Shaping a minibinder against a putative thioesterase domain

The starting design was a 63-residue minibinder that rested its first and third helices, along with an acidic N-terminal loop, against a putative thioesterase domain-containing protein from Zetaproteobacteria. All structures and binding effects described here were computed, and none was measured.

Target sequence: MQTYLHEHIPITAHFGIEVVSFQNSEIRLRAPLAANINHRDTAFGGSISSIGIMAGWSIIHFTLTRLGLASRIVIQHSSTSYTAPGDADFDAVATLPDAQQWERFCAMIKRKGRARITLPSTIIIGDRVIAKHEGVFVAILNDRL

Starting design: GDEDEEDGDFDPENDPEYNAFMAFVEAVLKNGGKWDESLAKYMPKSMSFFEFFMFLLQLQQAR

The predicted pose of the binder on its target:
Amino acid sequence: MQTYLHEHIPITAHFGIEVVSFQNSEIRLRAPLAANINHRDTAFGGSISSIGIMAGWSIIHFTLTRLGLASRIVIQHSSTSYTAPGDADFDAVATLPDAQQWERFCAMIKRKGRARITLPSTIIIGDRVIAKHEGVFVAILNDRL
Amino acid sequence: GDEDEEDGDFDPENDPEYNAFMAFVEAVLKNGGKWDESLAKYMPKSMSFFEFFMFLLQLQQAR
């Protein structure tokens, strides 16, 4: 998964993004502060937003690929609320929605070749929330491209 | 067809913002996933530069 991200979305390598875990319908990414520091020794807001987007993108991408629904996943809308400074390495955590919402999303992809889903992600340092992200993602089934 | 019978808040046939975004996606894909200034006329007015930048990176992924 991490190698896939770095090879296909090279900016994730420049940010130093790592895949910490992907299990139980949850993905956790990590970025080092050192590669994403601003002039005040805290995390750059653009890096925080980027890892938030990538958490949502990654859980959709890898889950659809495992289901045989490999798709191009793109962001339509992105919103980030910054709630505390990022003063250490930071994680982005995203989870799949409930099974009913996820099944409707997959069914729409199968039927129409495309679907839209809104996913939140949370940016954290340890147990402390430093930002909340919401992404509107569109999946376009590769077989329909 | 199987219309949205679950009282869903999403109907692609009646969502002009989604339809405009999909037209933009299709225009970029027809250009090999690469940005060209001639595609600017398809870009949604509400799309921020950051959303556009991340969109292009995500669209250009290879198998």

On binder helix 1, Y18, F21 and M22 covered target strand residues including V74, V138 and I140. Helix 3 lay across the target's helical residues I53 and W57 and its strand from V74 to S78. The binder's acidic E6, D15 and E26 paired with target R104, R116 and R114, respectively. Each new design was made from, and compared with, the best one so far, called the template.

The first design combined Y18L, E51L and L59I. Y18 had rested against target R116 and V138, E51 had met target H77 and hydrogen-bonded to the S78 backbone, and L59 had touched target V74 while its backbone bonded to R72. Predicted binding was about the same, so the template stayed. No reliable pose emerged to show how the edits were accommodated.

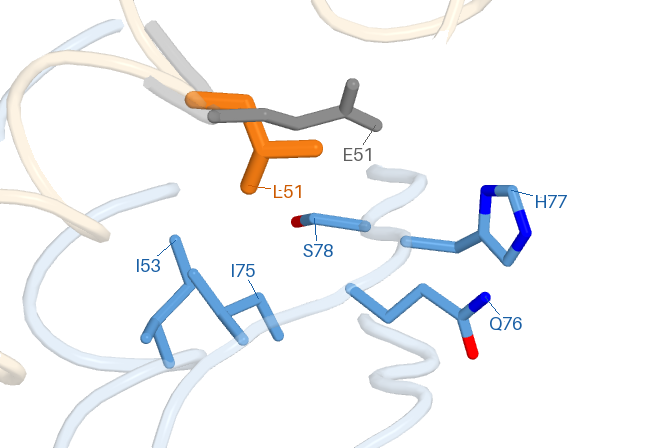
E51L beside target Q76, H77 and S78, with the old side chain gray, the new one orange and target residues blue. The close-ups each come from a single predicted structure, whose polar contacts are dashed; some don't hold up in repeat predictions, and the text doesn't count them.

Next came Y18H, S46M and L59W, changing the same partners of target V138 and V74, plus a loop serine that grazed target H77. Predicted binding weakened. The pose was uncertain, but a polar histidine and a bulky tryptophan may have been poor matches for those small nonpolar surfaces.

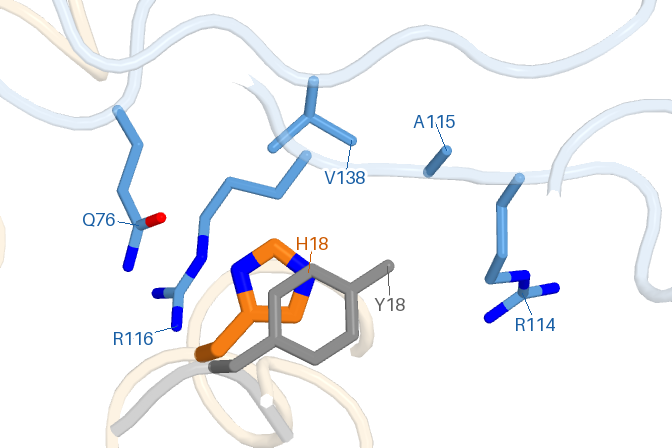
Y18H, laid onto the earlier design's pose, near target R116 and V138.

F50H, E51Q and F55Y all fell on helix 3. F50 had covered target S49, S50 and I53, E51 had bonded to the target's S78 backbone, and F55 had leaned on target V74. The result was weaker predicted binding, without a dependable pose. Making the packing rings more polar could have been costly, as could removing the charge at 51.

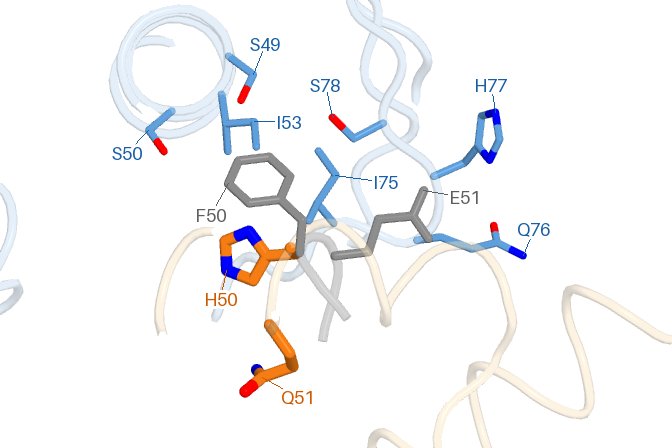
F50H and E51Q with target S49, S50, I53, H77 and S78.

The single edit G8P replaced a loop glycine that had no lasting contact with the target. Predicted binding became stronger, and this design became the template. P8 itself only brushed target R116, but binder P12 now packed there, E13 paired with target K112, and M22 reached target V138. Binder M54 lost contact with the target's own M54. Proline restricts the backbone, so it probably helped by settling the loop into a useful shape.

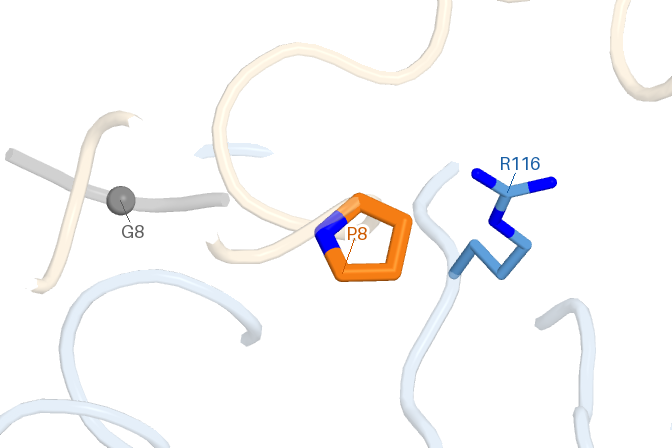
G8P near target R116, with the old binder laid onto the new pose.

With P8 in place, Y18E, F55M and L59W altered the ring lying on target R116 and V138 and the helix 3 residues on target V74. Predicted binding was far weaker, and the binder could not be placed reliably. Although glutamate can pair with arginine, it would likely cover the neighboring valine poorly. Tryptophan at 59 was again a suspect.

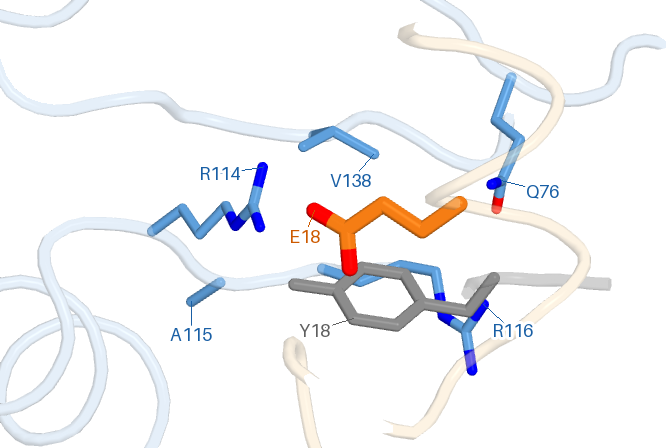
Y18E among target R114, R116 and V138.

Another design carried E5S, Y18F and L59V. E5 had no regular partner, Y18 lay on target R116 and V138, and L59 met target R72 and V74. This set strengthened predicted binding and was carried forward. F18 and V59 kept their predecessors' contacts, while binder E13 gained a salt bridge to target R114 and V25 replaced M22 against target I140. Dropping the tyrosine hydroxyl may have suited the partly nonpolar site, though no edit was tested alone.

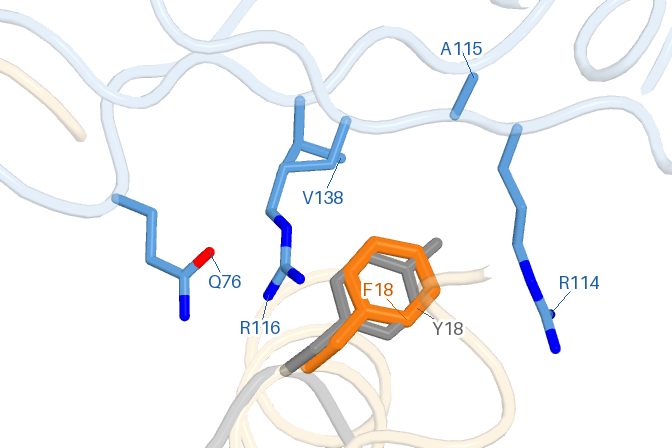
Y18F alongside target R116 and V138.

D2S, F49D and E51D changed two residues with no persistent target contact and the glutamate beside target H77 and S78. Predicted binding weakened sharply, leaving no trustworthy pose to inspect. One possibility is that exchanging the large nonpolar F49 for a charge disturbed the binder's own fold.

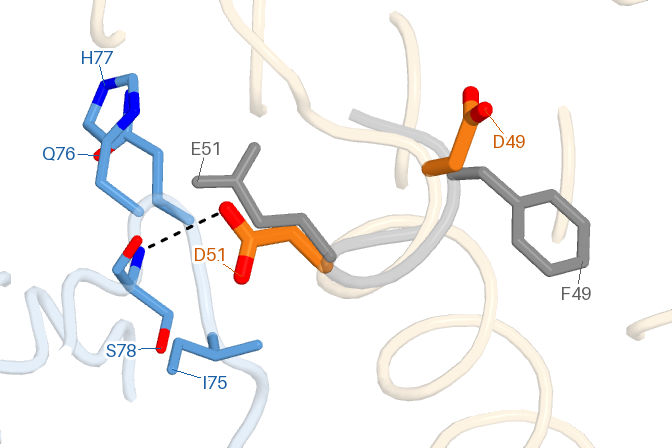
E51D and F49D with the target stretch from I75 to S78.

E13D shortened a loop side chain that had touched target K112 and formed a salt bridge with target R114. This was enough to make predicted binding weaker. D13 paired with K112 instead, binder D4 and D7 lost their salt bridges to target R104, and P8 lost a backbone hydrogen bond to target R116. Glutamate's extra reach seemed to help hold the whole loop in position.

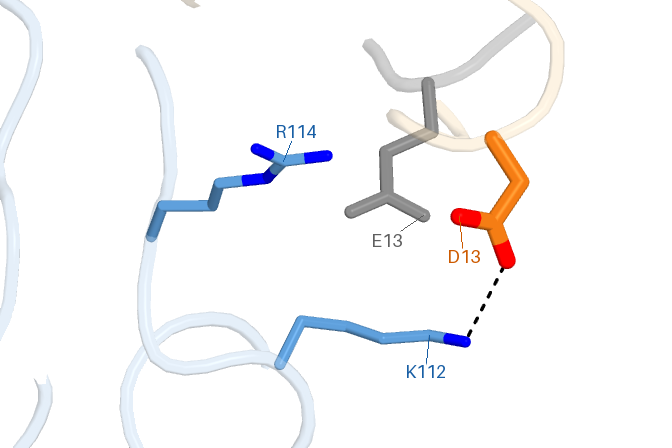
E13D beside target K112 and R114.

E13D was then combined with F21Y and Q61M. Besides E13's contacts with target K112 and R114, these edits involved F21's seat on target V74, Q76 and V138 and Q61's contact with target R72. Much weaker predicted binding followed, with an unresolved pose. The drop exceeded that of E13D alone, suggesting a further cost, perhaps from placing a hydroxyl among the valines.

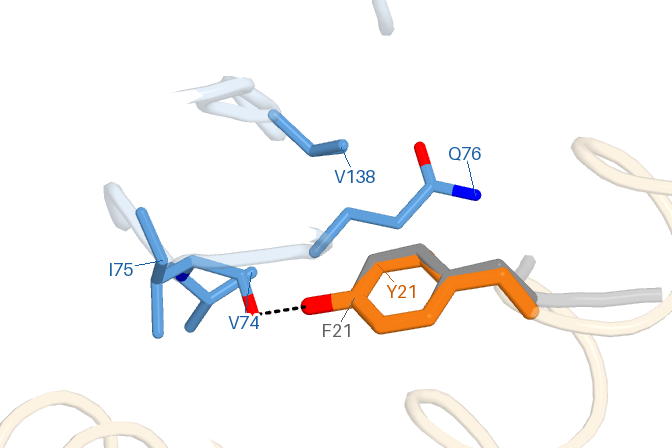
F21Y with target V74, I75, Q76 and V138.

Near the C-terminus, A62T enlarged an alanine that only skimmed target H8. Predicted binding came out weaker. T62 made the same faint contact, and binder F10 gained one with target R116, but the distant loop lost the links from D4 and D7 to target R104 and from P8 to R116. The local contacts did not explain the result.

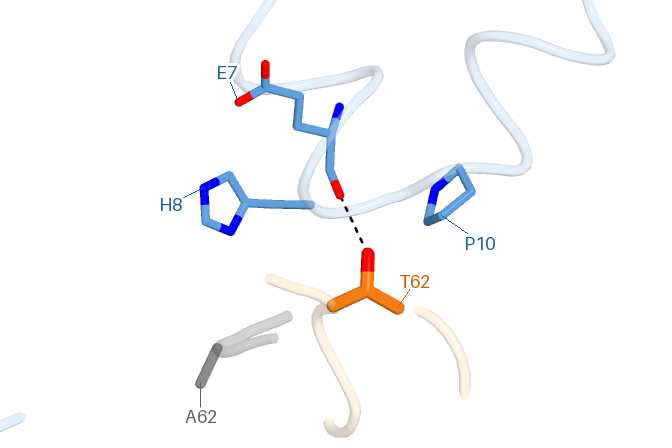
A62T near target E7, H8 and P10, with the old binder laid onto the new pose.

D15E, F21P and Q61R replaced the aspartate paired with target R116, the ring on target V74 and V138, and the glutamine against target R72. The design had far weaker predicted binding and no clear pose. Proline removed the ring and probably distorted helix 1, while arginine at 61 may have been repelled by R72.

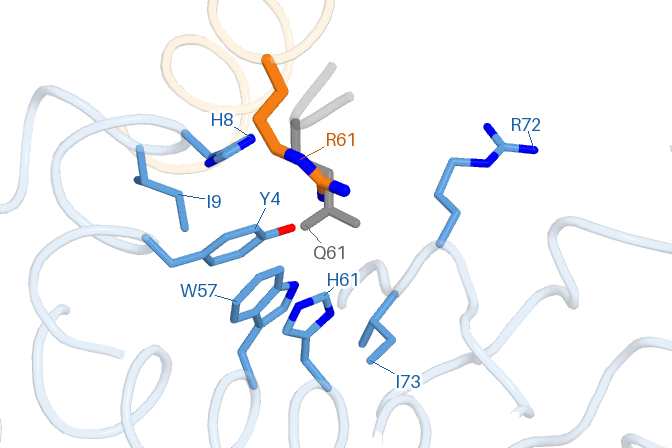
Q61R among target H8, I9, W57 and R72.

L57I, Q58L and Q61A reworked the end of helix 3. L57 had touched target I11, Q58 had lain against target W57, V74 and I75 with a hydrogen bond to the I75 backbone, and Q61 had met target R72. Predicted binding grew stronger, and all three edits entered the template. I57 stayed on target I11, L58 kept the packing without the hydrogen bond, and A61 settled against target I9. This largely hydrophobic patch plausibly preferred nonpolar partners, even though some binder loop contacts with target R104 and R116 disappeared.

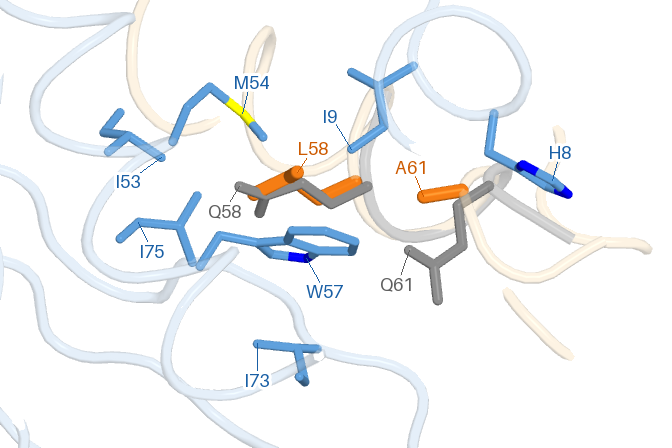
Q58L and Q61A with target I9, W57 and I75.

The following design made E6D, E51D and A62G. In this template E6 had no stable partner, E51 lay on target H77 and S78 and bonded to the S78 backbone, and A62 grazed target Y4 and R72. Stronger predicted binding made it the new template. D51 kept its contacts and added a hydrogen bond to the S78 side chain, while D6 and G62 made little or no contact. Binder P8 and D9 also engaged target R116, although E17 lost its bond to target H77. Aspartate may have fitted the strand better, which pointed toward F49D or D2S as the trouble when E51D appeared earlier.

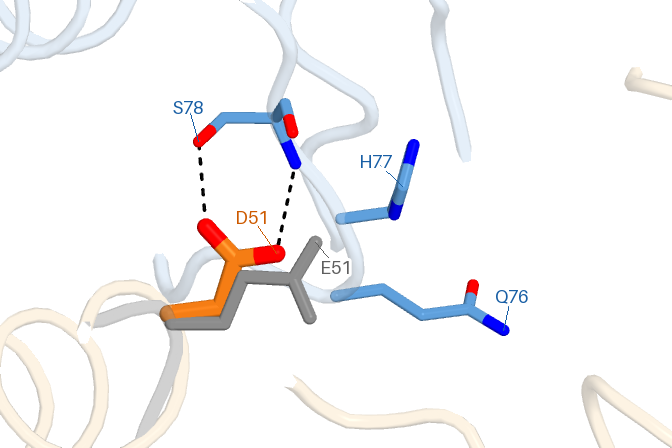
E51D beside target Q76, H77 and S78.

On helix 1, E17Q, F21Y and M22D changed a light contact with target Q76, the ring over target V74 to Q76 and V138, and the methionine on target R114 and I140. Predicted binding was much weaker. Yet Y21 gained a hydrogen bond to the target's I75 backbone and D22 formed a salt bridge with R114, while Q17 stayed peripheral. The new bonds probably could not repay the cost of stripping water from polar groups and losing methionine's contact with I140.

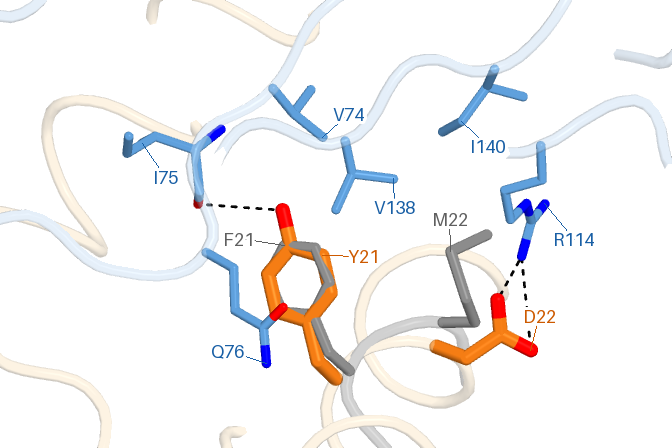
F21Y and M22D with target I75, R114, V138 and I140.

D7E, F10P and M47Q were all loop edits. D7 had formed a salt bridge with target R104, F10 had rested on that arginine, and M47 had brushed target I75 and Q76. Together they weakened predicted binding. Q47 remained marginal, neither E7 nor P10 held the target, and binder P8 and D9 lost contacts with target R116. Loosening the acidic loop was the likely cause.

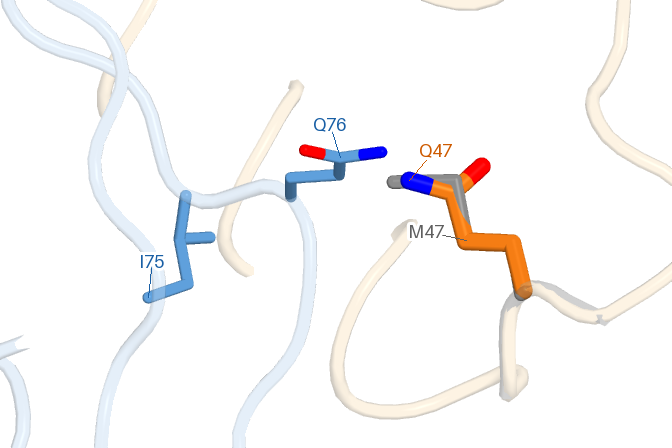
M47Q near target I75 and Q76.

R63Q removed the side-chain charge from the terminal residue, which had lightly touched target H8 and R72. Predicted binding was essentially unchanged, and the template kept R63. Q63 packed against R72, but binder P8 and D9 lost links to target R116, so gains and losses may have balanced.

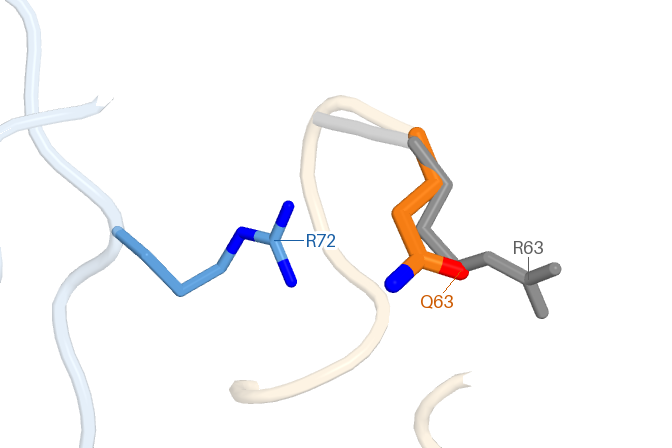
R63Q beside target R72.

F18Y, F21Y and M47I added hydroxyls to both rings on target V138 and replaced the methionine at the edge of target I75 and Q76. The outcome was weaker predicted binding. Both tyrosines retained the packing, Y21 again bonded to the target's I75 backbone, and I47 had no consistent contact. As before, the bond may not have compensated for burying a hydroxyl.

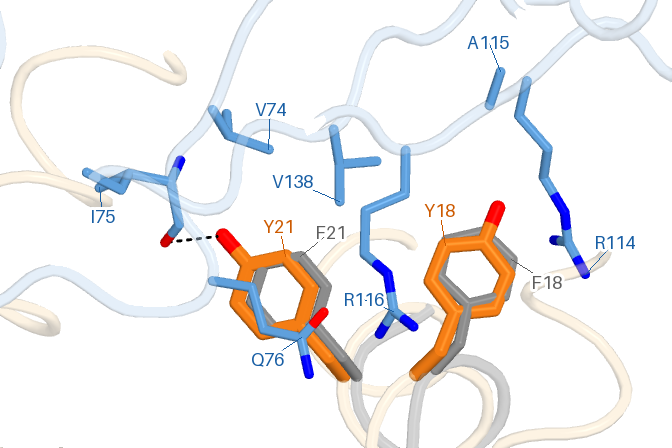
F21Y and F18Y with target V74, I75, R116 and V138.

E13L, M22R and D51L replaced the glutamate on target K112 and R114, the methionine on target R114 and I140, and the aspartate bonded to target S78. Predicted binding became far weaker, and the pose was unreliable. Removing an acid and adding an arginine near R114 probably turned attraction into repulsion. Leucine at 51 could make no side-chain hydrogen bonds, though the first design had tolerated it.

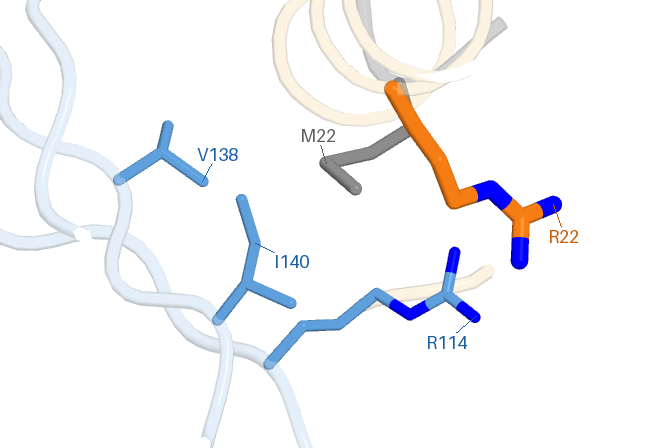
M22R, laid onto the earlier design's pose, near target R114, V138 and I140.

The best design overall carried E5S, E6D, G8P, Y18F, E51D, L57I, Q58L, L59V, Q61A and A62G. Its predicted binding was far stronger than that of the start, and its interface was modelled with confidence.

Final design: GDEDSDDPDFDPENDPEFNAFMAFVEAVLKNGGKWDESLAKYMPKSMSFFDFFMFLILVQAGR

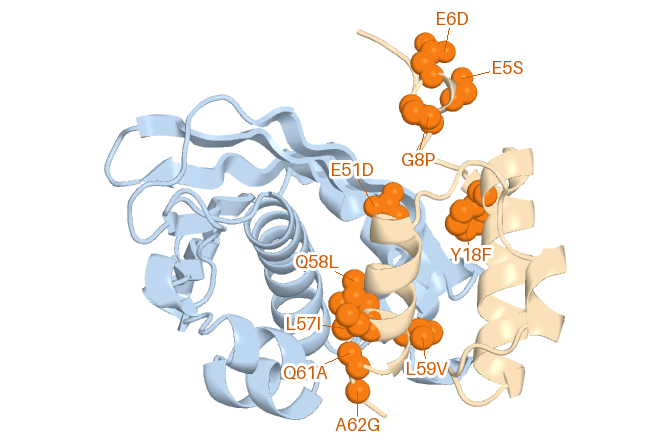
The whole final complex, with the target pale blue, the binder pale orange and side chains that differ from the start as orange spheres.

Against this target, the predictions favored a nonpolar center. On helix 1, that meant phenylalanines at 18 and 21 and methionine at 22 over target V74, V138 and I140. On helix 3, F50, M54 and F55 remained, joined by aliphatic residues at 57 to 59, together covering target I11, I53, W57 and V74. A small A61 met target I9, and a short acid at 51 supplied hydrogen bonds to target S78. Most of these preferences were inferred from grouped edits.

Beside that center, the predictions favored an acidic loop with proline at 8, facing the target's basic residues. Binder D4 and D7 paired with target R104, D9 and D15 with target R116, and the longer E13, along with helix residue E26, with target R114. The changes to avoid, judging by the designs with weaker predicted binding, were polar or charged replacements at 18, 21 and 22, proline at 10 or 21, tryptophan at 59, threonine at 62, polar substitutes for F49 or F50, and shortening or removing the acid at 13.